The target is a bacterial helix-turn-helix protein of the cro/C1 type, a fold commonly used to bind DNA. The binder is a nanobody of 126 residues.

Target sequence: MHLKKIIQLVKDRRESLQVTQEALAELSGVGLRTLKQFESGKGNPTLSTVQHIADALGMEVTLTIKDLRTDQ

Starting nanobody: QVQLQESGGGLVAAGGSLRLSCAASGNLAAFYAMGWYRQAPGKERELVASITIWRDTNYADSVKGRFTISRDNAKNTVYLAMASLKPEDTAVYYCAAASFGGARRDRVSESSYQYWGQGTQVTVSS

The site spans two stretches of the target, Arg13 to Gly29 and Asp55 to Gly58, and is mostly helical. It mixes nonpolar side chains (Leu17, Val19, Ala23, Leu27, Ala56, Leu57) with polar ones (Gln18, Glu26, Asp55). Numbering runs sequentially along each chain and follows no antibody scheme.

All structures and binding effects here are computed from modelled interfaces, not measured. Each candidate is built from and compared with the reference, the best design so far. Mutations are always in the nanobody.

The first candidate combines Leu28 to Lys in CDR1, Ile53 to Arg in CDR2 and Ser99 to Met in CDR3. Leu28 grazes the target's Glu26, Ile53 rests against its Val19, and Ser99 has no lasting contact. The predicted outcome is a loss of binding, and the model cannot place the candidate reliably. A long, charged arginine may suit the nonpolar surface at Val19 poorly, but the three mutations cannot be separated.

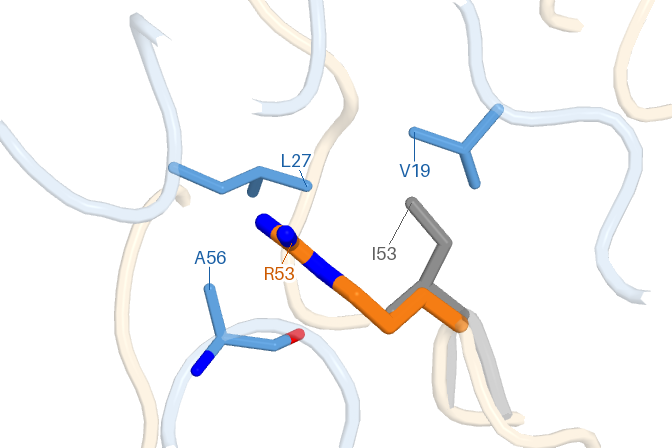
Ile53 to Arg, overlaid on the reference pose near target Val19, Leu27 and Ala56, with the old side chain gray, the new one orange and target residues blue. Here and below, any dashes link polar atoms that lie close in one sampled model; the text counts only contacts that most of the models share.

The next candidate changes Leu28, at the fringe of the target's Glu26, to Phe. Taken on its own, the mutation appears roughly neutral for predicted binding, and the reference stays. The pose is uncertain, so no new contacts can be assigned. A side chain this peripheral may simply matter little.

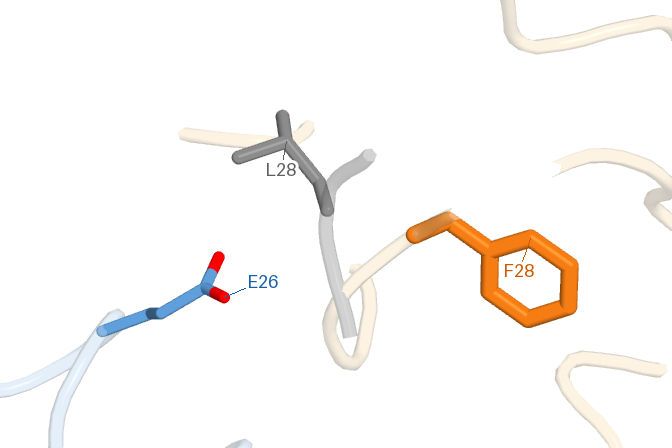
Leu28 to Phe beside target Glu26.

Ala30 in CDR1, which lies against the target's Ala23 and Leu27, is changed to Glu. The model expects binding to fall and finds no dependable pose. A carboxylate here would probably have to shed water against nonpolar side chains, close to the like charge of target Glu26.

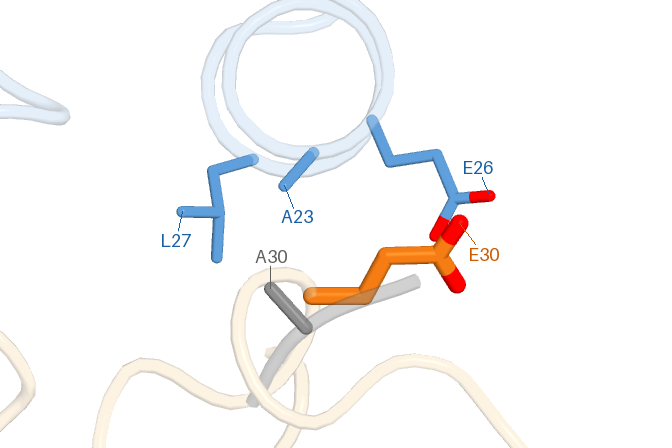
Ala30 to Glu, overlaid on the reference pose near target Ala23, Glu26 and Leu27.

Arg55 in CDR2, which hydrogen-bonds to the target's Gln18, is changed to Tyr. The outcome is a predicted gain in binding, and this candidate becomes the reference. Tyrosine keeps the bond to Gln18, lies against target Leu17 and hydrogen-bonds to that residue's backbone. Its pairing of a nonpolar ring with a polar hydroxyl likely suits this mixed surface.

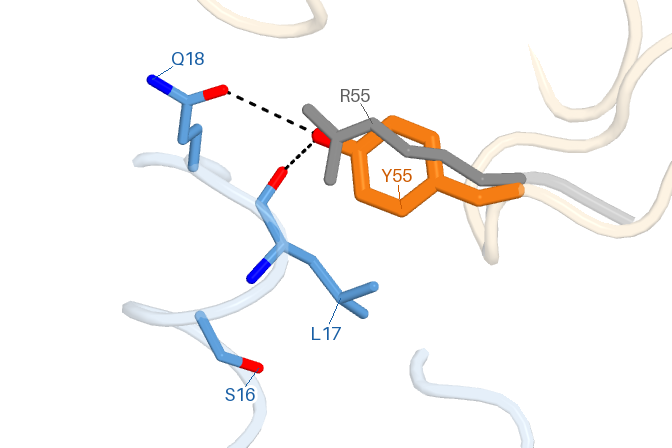
Arg55 to Tyr beside target Ser16, Leu17 and Gln18.

Leu28 to Asn is now paired with Trp54 to Thr in CDR2. Leu28 only brushes the target's Glu26, whereas Trp54 covers its Ala56, Leu57 and Gly58 and hydrogen-bonds to the Ala56 backbone. Together, the mutations appear to disfavor binding strongly in the model, and no reliable pose emerges. Removal of the broad indole ring is the likelier cause, though the pair does not isolate it.

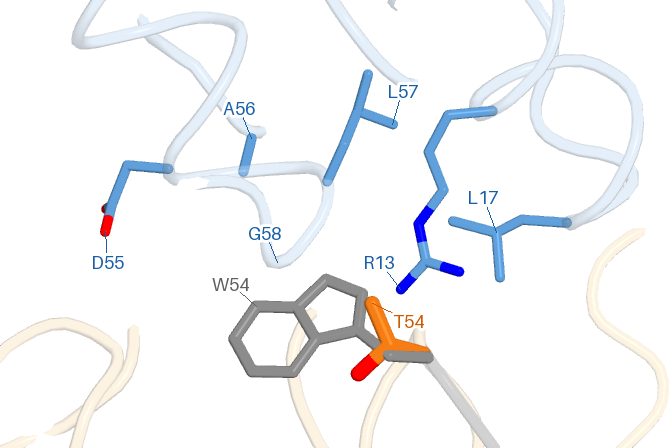
Trp54 to Thr near target Arg13, Leu17 and Asp55 through Gly58.

Another candidate changes only Trp54, with those same contacts, to His. The model expects binding to fall sharply, and again the placement is uncertain. Histidine is aromatic and can donate a hydrogen bond, but it is smaller and more polar. The site therefore seems to need the size and nonpolar face of tryptophan.

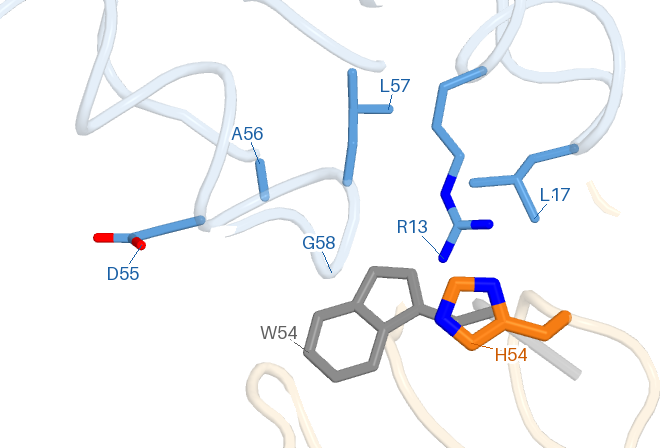
Trp54 to His near target Arg13, Leu17 and Asp55 through Gly58.

Phe100 in CDR3, which has no persistent contact with the target, is changed to Pro. The computed outcome is a loss of binding, so the mutation is set aside. Proline does reach the target's Leu27, and the contacts therefore do not explain the result.

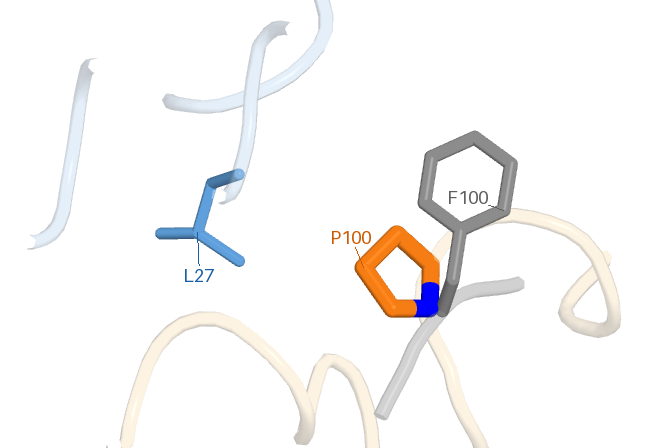
Phe100 to Pro beside target Leu27.

Ala30, still against the target's Ala23 and Leu27, is next changed to Val. By itself, this appears to disfavor predicted binding, and the reference stands. Valine touches the same residues as alanine, so its branched side chain may add bulk without improving the fit in this setting.

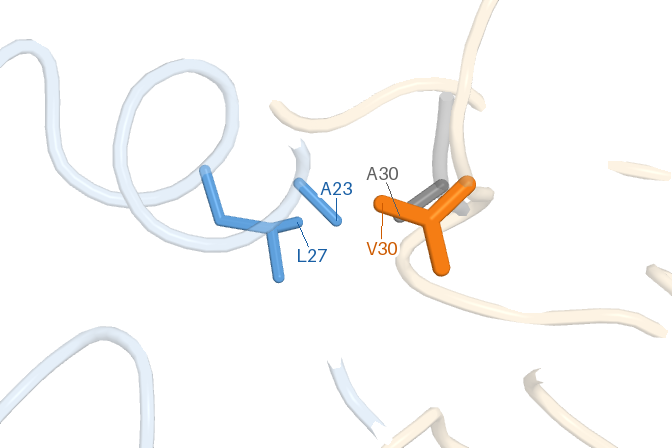
Ala30 to Val beside target Ala23 and Leu27.

The following candidate carries Ala29 to Ser, Ile53 to Val, Phe100 to Pro and Gly101 to Ala. In CDR1, Ala29 touches the target's Ala23 and makes a backbone hydrogen bond to its Glu26. Ile53 now meets target Val19 and Leu27, while Phe100 and Gly101 have no stable partners. The model expects binding to rise, and all four mutations enter the reference.

Ser29 keeps the alanine's contacts and adds a hydrogen bond to Glu26, as suits a hydroxyl beside a carboxylate. Val53 retains only Leu27, Pro100 lies against Glu26 and Leu27, and Ala101 stays unengaged. Elsewhere, Trp54 loses its bond to the Ala56 backbone and Tyr55 its bond to Gln18. The serine is a plausible contributor, but credit belongs to the set.

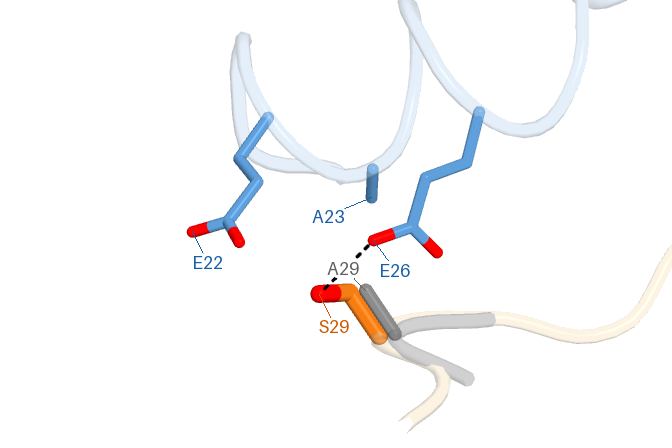
Ala29 to Ser beside target Glu22, Ala23 and Glu26.

Phe31 in CDR1, in slight contact with the target's Leu27, is changed to Trp. The predicted outcome is weaker binding, and the mutation is dropped. The larger ring still only skims Leu27, while the nanobody's Ala30 gains contact with target Glu26 and its Ser29 leaves target Ala23. The added bulk may shift the loop.

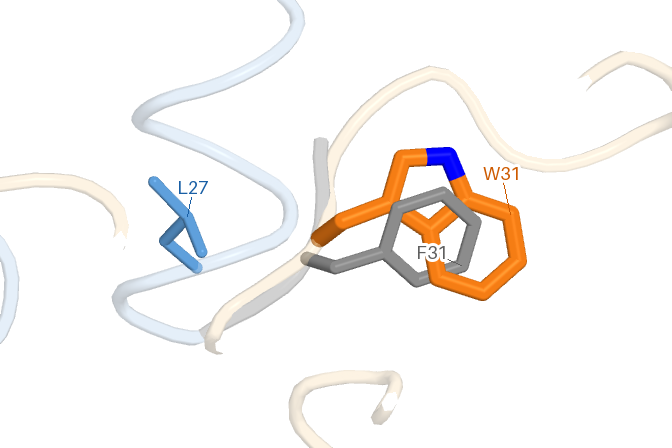
Phe31 to Trp beside target Leu27.

Tyr32 to Gly, Val53 to Glu, Pro100 to Ser and Arg104 to Phe come together next. All four original residues meet the target's Leu27, Tyr32 and Arg104 only lightly. Tyr32 also brushes target Asp55 and Ala56, Pro100 touches Glu26, and Arg104 grazes Ser28. As a group, the mutations appear to disfavor predicted binding heavily, leaving no trustworthy pose. They probably strip nonpolar cover from Leu27 and put a charge beside it, though no single one can be blamed.

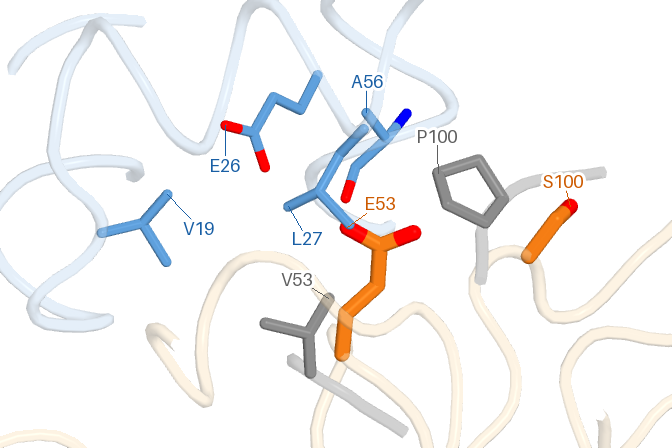
Val53 to Glu and Pro100 to Ser, overlaid on the reference pose near target Val19, Glu26, Leu27 and Ala56.

Tyr32 in CDR1, lightly touching the target's Leu27, Asp55 and Ala56, is changed to Phe alone. The model expects binding to fall, so tyrosine stays. Without the hydroxyl, only the faint contact with Leu27 remains. The light contacts with Asp55 and Ala56 may be useful in this reference.

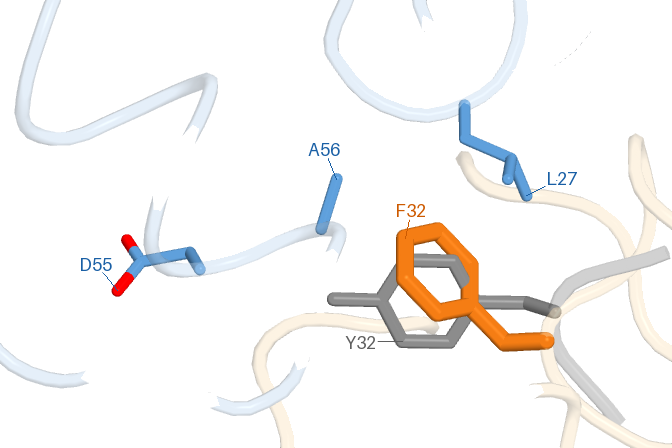
Tyr32 to Phe near target Leu27, Asp55 and Ala56.

Phe31 to Val, Val53 to Tyr and Arg104 to Tyr form the next candidate. Val53 sits against the target's Leu27, which Phe31 and Arg104 merely skim, and Arg104 also brushes target Ser28. The outcome is a large predicted loss of binding, with no settled pose. A tyrosine ring may crowd the space at position 53, but either companion could contribute.

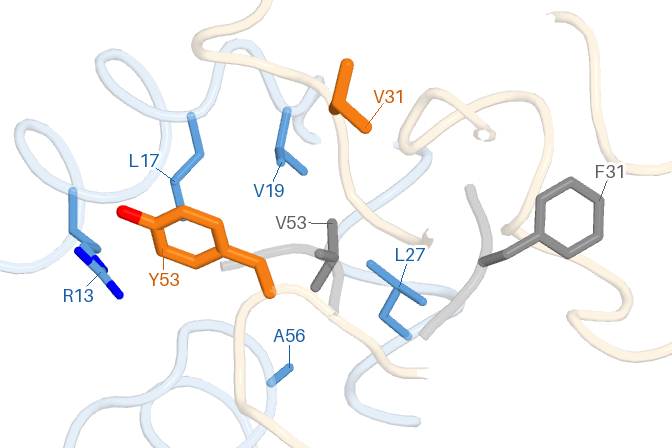
Val53 to Tyr and Phe31 to Val near target Arg13, Leu17, Val19, Leu27 and Ala56.

Ala30 to Val returns, now with Asp106 to Arg in CDR3. Ala30 contacts the target's Ala23 and Leu27, and Asp106 has no steady partner. Taken together, the mutations appear to favor binding in the model, and both join the reference.

Val30 keeps the same neighbors, and Arg106 makes no lasting contact. Trp54 regains its bond to the target's Ala56 backbone while giving up a contact with Leu17, and Tyr55 regains its bond to Gln18. Since valine alone fared worse earlier, the gain may reflect the altered surroundings or the charge reversal near an acidic site.

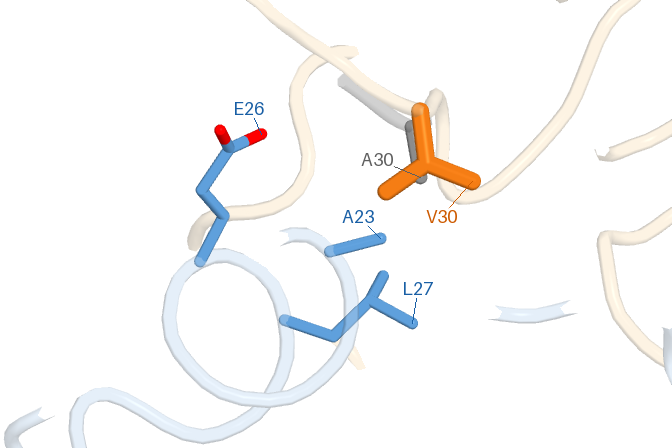
Ala30 to Val beside target Ala23, Glu26 and Leu27.

Tyr32 to Phe is also tried again, with the tyrosine now grazing only the target's Leu27. The model expects binding to rise, and Phe32 is carried forward. The ring keeps that faint contact. With no contacts to target Asp55 or Ala56 left to lose, the hydroxyl may have become a needless polar group beside a leucine.

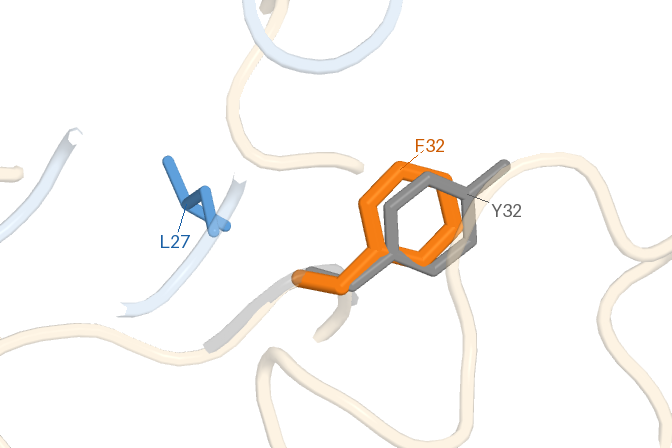
Tyr32 to Phe beside target Leu27.

A further candidate combines Leu28 to Tyr, Asn58 to Asp in CDR2 and Gly102 to Ala in CDR3. Leu28 brushes the target's Glu26, and the other two have no regular contact. The predicted outcome is a gain in binding, and all three are kept. Tyr28 remains marginal and Asp58 and Ala102 remain unengaged, but Phe32 now settles against target Leu27. The benefit may be indirect and cannot be assigned to one mutation.

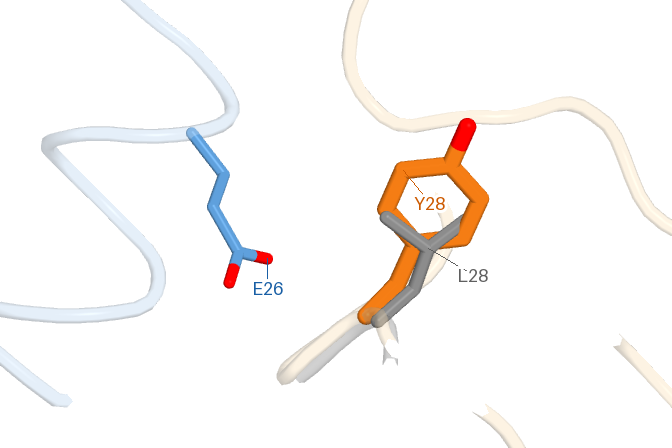
Leu28 to Tyr beside target Glu26.

This candidate is the best overall, with a confidently modelled interface and predicted binding far better than that of the starting nanobody.

Final nanobody: QVQLQESGGGLVAAGGSLRLSCAASGNYSVFFAMGWYRQAPGKERELVASITVWYDTDYADSVKGRFTISRDNAKNTVYLAMASLKPEDTAVYYCAAASPAAARRRRVSESSYQYWGQGTQVTVSS

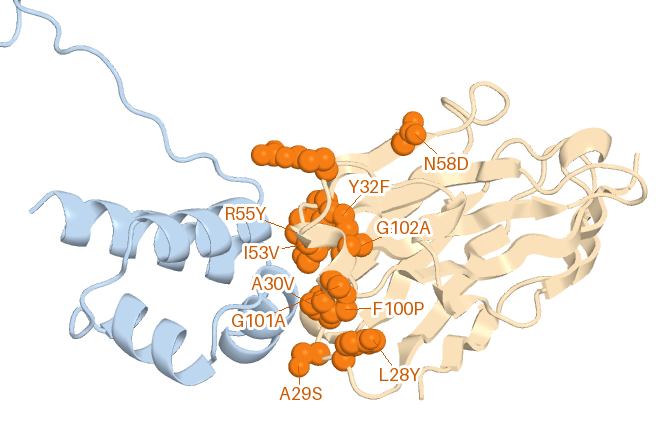
The final complex, with the target pale blue, the nanobody pale orange and side chains that differ from the start as orange spheres.

For this target, the predictions favor nonpolar cover around Leu27, supplied by the nanobody's Val30, Phe32, Val53, Pro100 and Ala103. They favor a large indole at position 54 over target Ala56 to Gly58, and a tyrosine at 55 against target Leu17. Hydrogen bonds border this core: Ser29 to target Glu26, Trp54 to the Ala56 backbone, Tyr55 and framework Asn73 to the Leu17 backbone, and Arg104 to the backbone at Glu26 and Leu27.

The predictions disfavor smaller residues at 54, glutamate at 30 and tryptophan at 31. Charged or bulky residues at 53 also look unfavorable, although they appear only in combinations. Val30, Phe32 and Pro100 each feature in both a predicted loss and a predicted gain, so their value is best judged alongside the rest of the design.